# Mutating a nanobody against a DUF6894 protein

The target was a DUF6894 domain-containing protein from Methylobacterium durans.

Target sequence: MKTPRYFIDLHDGSGLLRDDEGFELPDEEAARGKLTSILGRVAREFLPDTDQQVFTAAVRDQTGKVILRARLSLEVERTN

Starting nanobody (VHH): QVQLQESGGGLVQAGDSLRLSCAASGRTGRILSVGWFRQAPGKEREFVAGIQFVLGRTHYADFVKGRFTISRDNVKNTVYLQMNSLKPEDTAVYYCAASHVLTYIKEPKDDYYWGQGTQVTVSS

Here is the predicted structure of the unmutated complex.
Amino acid sequence: MKTPRYFIDLHDGSGLLRDDEGFELPDEEAARGKLTSILGRVAREFLPDTDQQVFTAAVRDQTGKVILRARLSLEVERTN
Amino acid sequence: QVQLQESGGGLVQAGDSLRLSCAASGRTGRILSVGWFRQAPGKEREFVAGIQFVLGRTHYADFVKGRFTISRDNVKNTVYLQMNSLKPEDTAVYYCAASHVLTYIKEPKDDYYWGQGTQVTVSS
């Protein structure tokens, strides 16, 4: 038996990080957990110098179908 | 601003090993990937190896496969290039480069942060 493989692509408006290697994960629930973990790592390691930043991610299965999408955004508002 | 400093170059014999270091300082939290390039006299700067921090992926130029290993020590903000089984054709100035965008480093670009380079000389 082969463990399913999922591919997690990332986009930040400037670049696309296409995942050609993928992750061996048992099911879609595990793929969702991996997706959110990666986005959390991006947020922690990316230190924007702007008031707005959006990261988007997609999980593709082995057939190439996008099965999940996620968006993580930062918006800083000056209040008066 | 990010500053990169390469070290670890030198003169070695064919078959020897060297480990290059690329130490980053300044606003290092904006660095999402690092790559190594090399430039021999009279040639263009060419890609050697890259590491993408977010996915933890590494990749290598075809000529390097199996001999060099790129790795990261994020506690020290340092990326290494372990070079084994060195050949005279590996003689070059080796540069590290860092990128702040979500991409794989595969070709030289002016908007990367660049180190000043370290000389590697491999005699036969």

The target's site combined strand residues, including L10, L16, L17 and F55, with helical residues I38, R41, V42, E45 and F46. Loops contributed D12, the largely acidic stretch from R18 to F23, and L47 to T50.

Every structure and binding outcome here was predicted, and nothing was measured. Each round mutated the best design so far, called the parent. Mutations are always in the nanobody, and numbering is sequential along each chain, with no antibody scheme.

## Round 1: L32Y

In CDR1, L32 rested against target F46. Judged against the parent, L32Y conferred improved predicted binding and was carried forward.

The tyrosine kept that contact, reached target F55 and hydrogen-bonded to target D12, while nanobody L102 gained a backbone hydrogen bond to target S14. A ring with a polar tip probably suited this mix of aromatic and acidic neighbours.

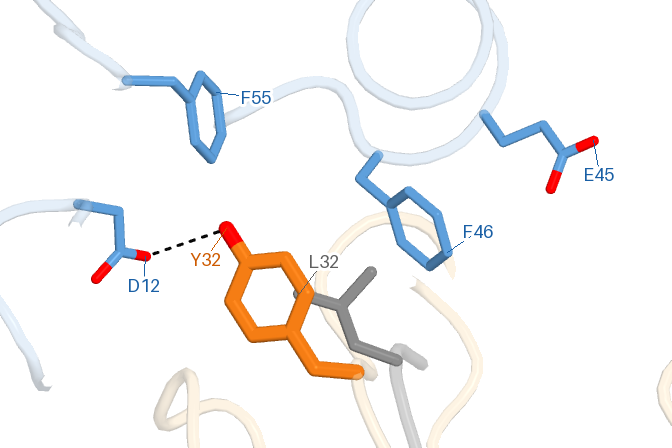
L32Y, with the old side chain in gray, the new one in orange, and target D12, E45, F46 and F55 in blue. Here and below, any dashes link polar atoms that lie close in one sampled model; some don't hold up in repeat predictions, and the text doesn't count them.

## Round 2: G56K and T103G

G56 in CDR2 had no steady contact, and T103 in CDR3 grazed target L16 and L17. Carrying G56K and T103G, the modelled complex appeared more stable than the parent, and both were kept.

K56 lay against target R41 despite their shared positive charge, G103 remained peripheral, and nanobody L102 picked up target G15. Neither mutation could be credited separately.

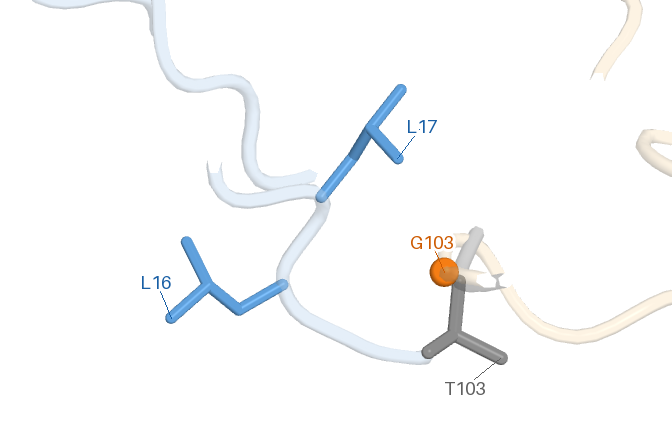
T103G beside target L16 and L17.

## Round 3: Y112D

Y112 in CDR3 made no lasting contact with the target. The predicted interaction of the Y112D variant kept the strength of the parent, which stayed in place.

The aspartate found no partner either, so the position probably lay outside the interface.

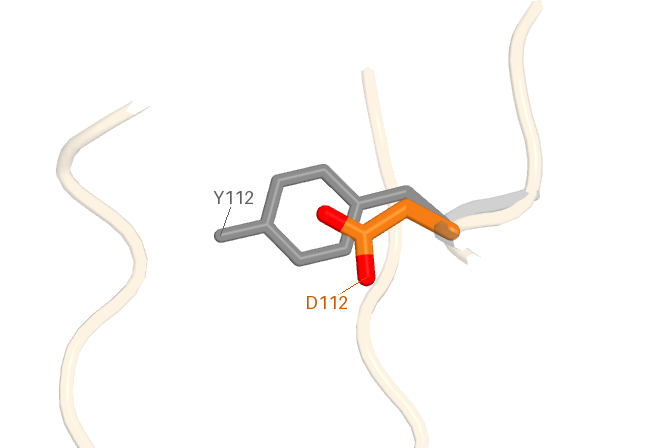
Y112D, with no target residue close enough to draw.

## Round 4: G103S

G103 only brushed target L16 and L17. By the model's reckoning, the G103S variant was as good a binder as the parent, and it was not adopted.

Serine brushed the same residues. The backbone hydrogen bond from nanobody G29 to target L47 disappeared, as did nanobody L102's contact with target G15, at no evident cost.

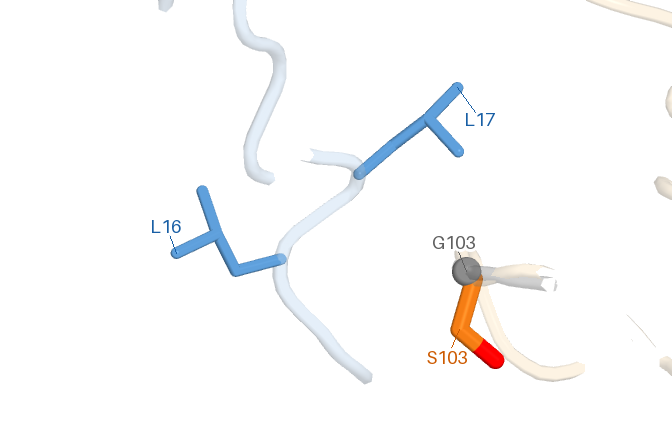
G103S beside target L16 and L17.

## Round 5: I31V and K56L

I31 in CDR1 skimmed target F46, and K56 lay against target R41. Judged against the parent, I31V with K56L conferred no change in predicted binding, so the parent stood.

Both replacements kept those contacts, though nanobody Y104 lost its hydrogen bond to the backbone of target R18. Removing the like-charge pairing brought no net benefit, suggesting that it cost little.

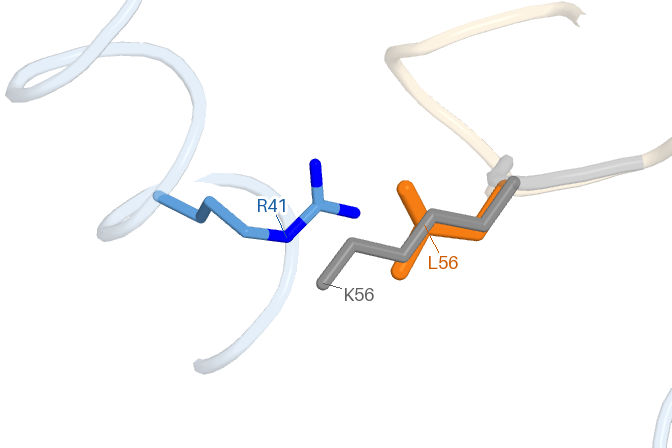
K56L next to target R41.

## Round 6: Y104L

Y104 in CDR3 leaned on target L17 and hydrogen-bonded to the backbone of target R18. Carrying Y104L, the modelled complex appeared less stable than the parent, and the mutation was dropped.

Leucine scarcely reached L17, and contacts from nanobody G29 to target L47 and nanobody Y32 to target D12 also lapsed. The likely cause was the loss of tyrosine's reach and hydroxyl.

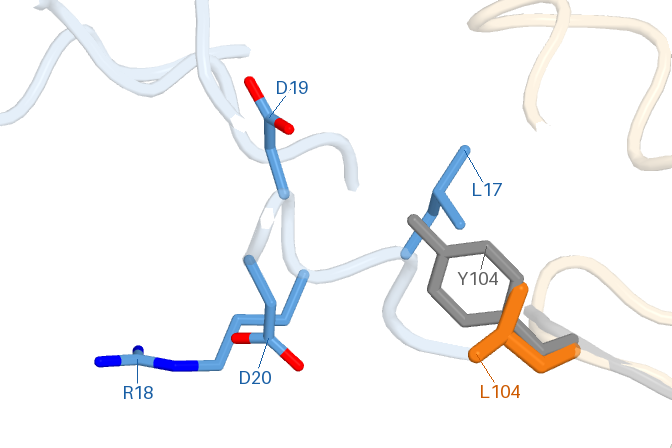
Y104L near target L17, R18, D19 and D20.

## Round 7: Y32R

Y32 packed against target D12 and F46 and hydrogen-bonded to D12. The predicted interaction of the Y32R variant lost strength against the parent, which was retained.

Arginine formed a salt bridge with D12 but gave up F46. Nanobody R30 lost its links to target D12 and Q53, and nanobody G29 its backbone bond. The new charge pair apparently could not replace aromatic packing and these neighbouring contacts.

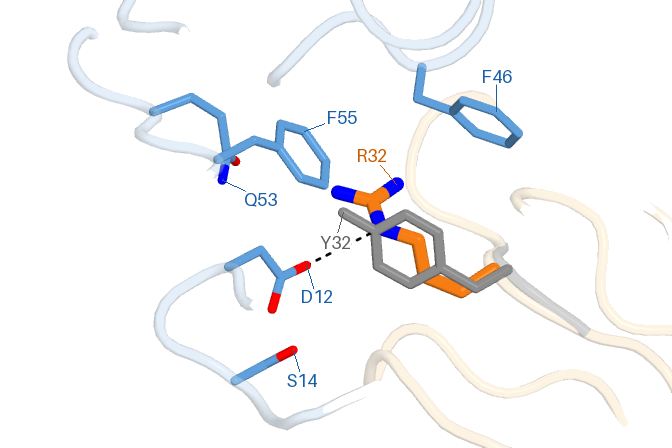
Y32R among target D12, S14, F46, Q53 and F55.

## Round 8: L55K

L55 in CDR2 nestled among target L10, L17, D19 and F23. By the model's reckoning, the L55K variant was a far weaker binder than the parent, and it was discarded.

Lysine hydrogen-bonded to the backbones of target I8 and L17, but of its former packing partners only L17 remained. Nanobody Y32, V54 and L102 also lost contacts. Stripping water from a charge in this largely hydrophobic patch probably cost more than the new bonds repaid.

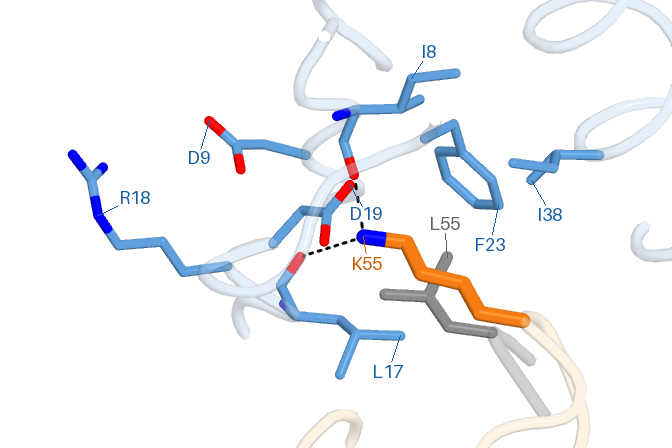
L55K among target I8, L17, D19, F23 and I38.

## Round 9: G29S

G29 in CDR1 shared a backbone hydrogen bond with target L47. Judged against the parent, G29S conferred no change in computed binding and was left behind.

Serine lost the bond and lightly touched target E45 and F46, while nanobody Y32 stopped packing against target D12. Both lost contacts therefore seemed dispensable.

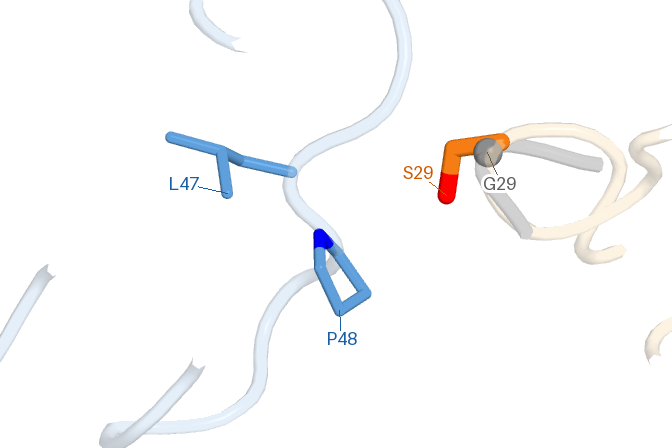
G29S near target L47 and P48.

## Round 10: Q52W

Q52 in CDR2 sat against target L17. Carrying Q52W, the modelled complex appeared much less stable than the parent, which remained unchanged.

Tryptophan made no steady target contact. Although nanobody L55 gained target I38, nanobody V54 lost target L17, and CDR1 contacts slipped too. The bulky ring may have failed to fit and displaced its neighbours.

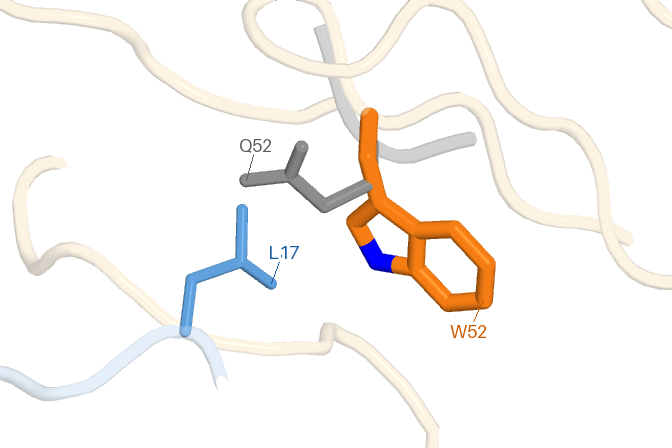
Q52W beside target L17.

## Round 11: I31V and K56E

I31 was at the fringe of target F46, and K56 held its positive charge near target R41. The predicted interaction of the variant with I31V and K56E kept the parent's strength, and neither mutation was taken forward.

Valine stayed peripheral and glutamate formed a salt bridge with R41, but nanobody G29 and Y104 lost their hydrogen bonds to the target backbone. Those losses may have offset the bridge, or it may have been worth little.

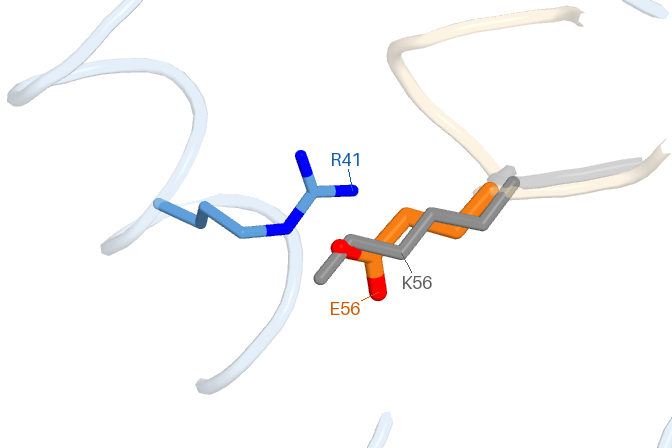
K56E next to target R41.

## Round 12: L102Y

L102 in CDR3 fitted against target L10, H11, D12, G15 and L17, its backbone hydrogen-bonding to target S14 and L16. By the model's reckoning, the L102Y variant was a far weaker binder than the parent, and it was rejected.

Tyrosine kept the packing partners but lost the backbone bonds, and nanobody G29, R30 and Y32 lost hydrogen bonds as well. The larger side chain probably pushed the loop out of register.

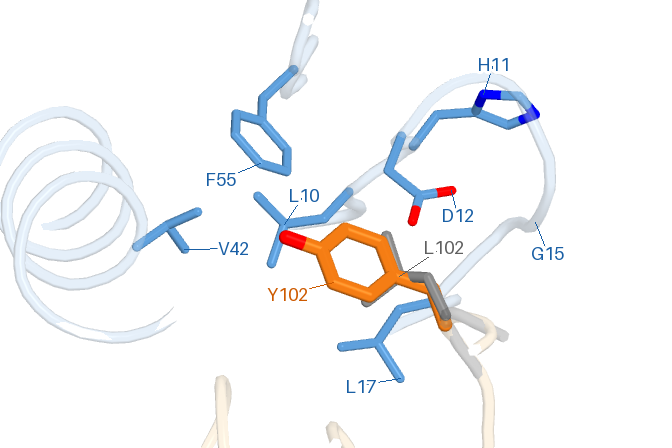
L102Y among target L10, H11, D12, G15, L17, V42 and F55.

## Round 13: I31V and V54I

I31 grazed target F46. V54 in CDR2 touched target L10, L17 and F46, with a backbone hydrogen bond to target R41. Judged against the parent, I31V with V54I conferred improved predicted binding, and this variant became the parent.

I54 kept those contacts and added target V42, while nanobody L102 gained target F55. Nanobody G29 lost its backbone bond, and nanobody Y32 let go of target D12. Fuller hydrophobic packing by isoleucine was a plausible explanation, since V31 stayed peripheral, but V54I was never tested alone.

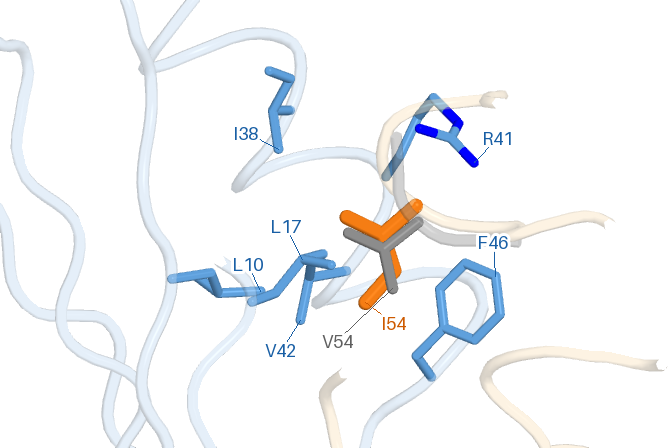
V54I among target L10, L17, I38, R41, V42 and F46.

## Round 14: G29S and D111Y

G29 now only skirted target E45, F46 and L47, and D111 in CDR3 had no steady contact. Carrying G29S and D111Y, the modelled complex appeared less stable than the parent, so both were dropped.

Serine added faint contacts with target P48 and D49, Y111 found no partner, and nanobody R57 lost target F23. The earlier tie for G29S cast suspicion on D111Y, but the contacts did not clearly explain the decline.

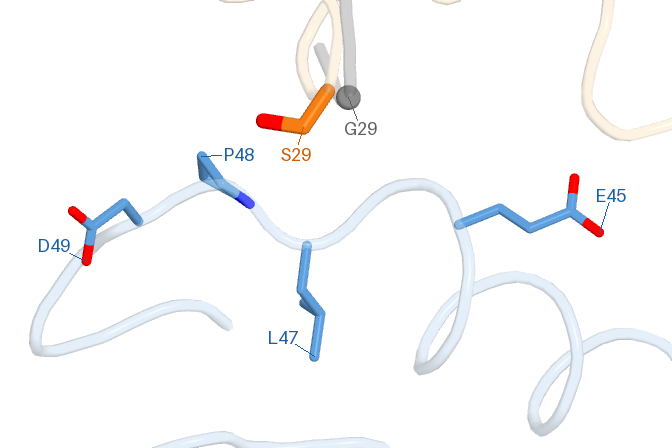
G29S near target E45, L47, P48 and D49.

## Round 15: G29S and K56E

G29 lay loosely by target E45, F46 and L47, and K56 rested on target R41. With G29S and K56E, the predicted interaction kept the strength of the parent, which stayed.

Serine made the same light contacts, and glutamate touched R41, this time without a salt bridge. Both positions again seemed tolerant.

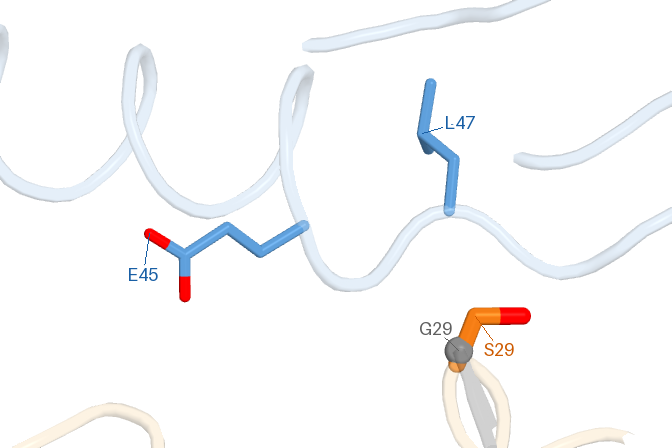
G29S near target E45 and L47.

## Round 16: R57S and Y104N

R57 in CDR2 formed salt bridges with target D19 and E21, packed against E21 and F23, and hydrogen-bonded to the backbone of target G22. Nanobody Y104 engaged target L17 and R18. By the model's reckoning, the variant with R57S and Y104N was a weaker binder than the parent, and it was set aside.

S57 barely reached target E21, and N104 only grazed L17 and R18. Both were probably too short, though their shares of the loss could not be separated.

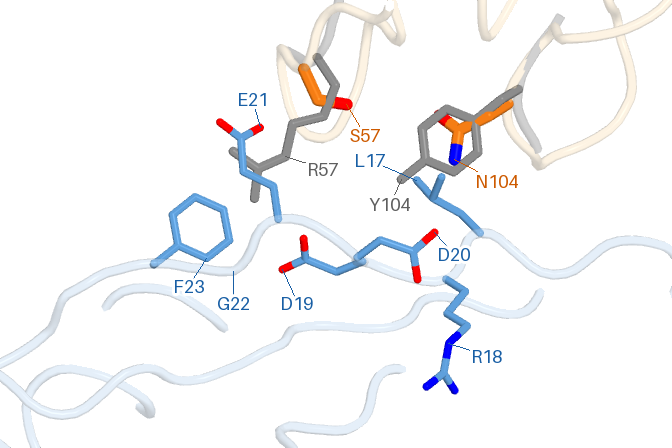
R57S and Y104N along target L17 to F23.

## Round 17: F53D and Y104W

F53 in CDR2 packed against target F46 and made a backbone hydrogen bond to target R41. Nanobody Y104 lay on target L17 and R18, bonding to the latter's backbone. Judged against the parent, F53D with Y104W conferred diminished predicted binding and was not kept.

Aspartate still touched F46 but lost the R41 bond. Tryptophan kept L17 and the hydrogen bond but no longer packed against R18. Either mutation could have been responsible.

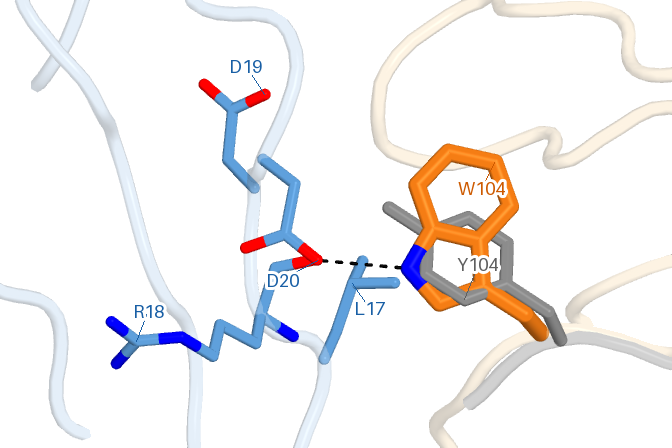
Y104W near target L17, R18, D19 and D20.

## The final design

The best design came from round 13 and carried I31V, L32Y, V54I, G56K and T103G. It was predicted to bind far better than the start, with moderate confidence in the modelled interface.

Final nanobody: QVQLQESGGGLVQAGDSLRLSCAASGRTGRVYSVGWFRQAPGKEREFVAGIQFILKRTHYADFVKGRFTISRDNVKNTVYLQMNSLKPEDTAVYYCAASHVLGYIKEPKDDYYWGQGTQVTVSS

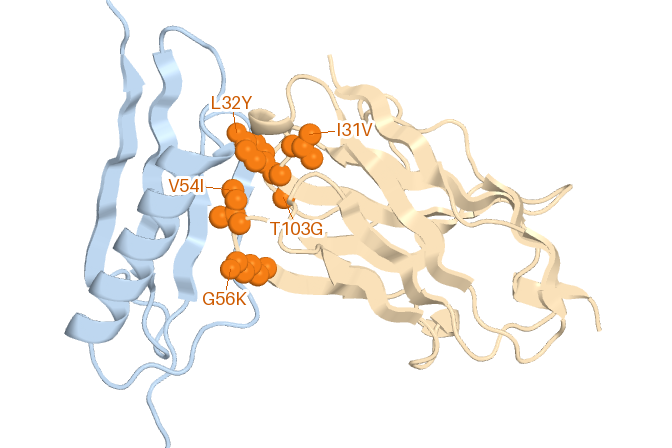
The final complex, with the target in pale blue, the nanobody in pale orange and the side chains that differ from the start as orange spheres.

## What this target wants

The predictions favored aliphatic side chains at nanobody positions 54, 55 and 102, covering the hydrophobic surface around target L10 and L17, with a modest-sized glutamine at 52. They favored tyrosine at 32 against target F46 and F55, and tyrosine at 104 reaching the backbone of target R18. The best design also kept F53 against the target helix and R57 against the acidic loop, though these were changed only in pairs with other mutations.

The predictions most strongly disfavored a positive charge at nanobody position 55 and bulky rings at 52 or 102. Arginine at 32 and leucine at 104 also fared worse, while positions 29, 56, 103 and 112 tolerated some change. Overall, the models favored well-fitted packing over added salt bridges.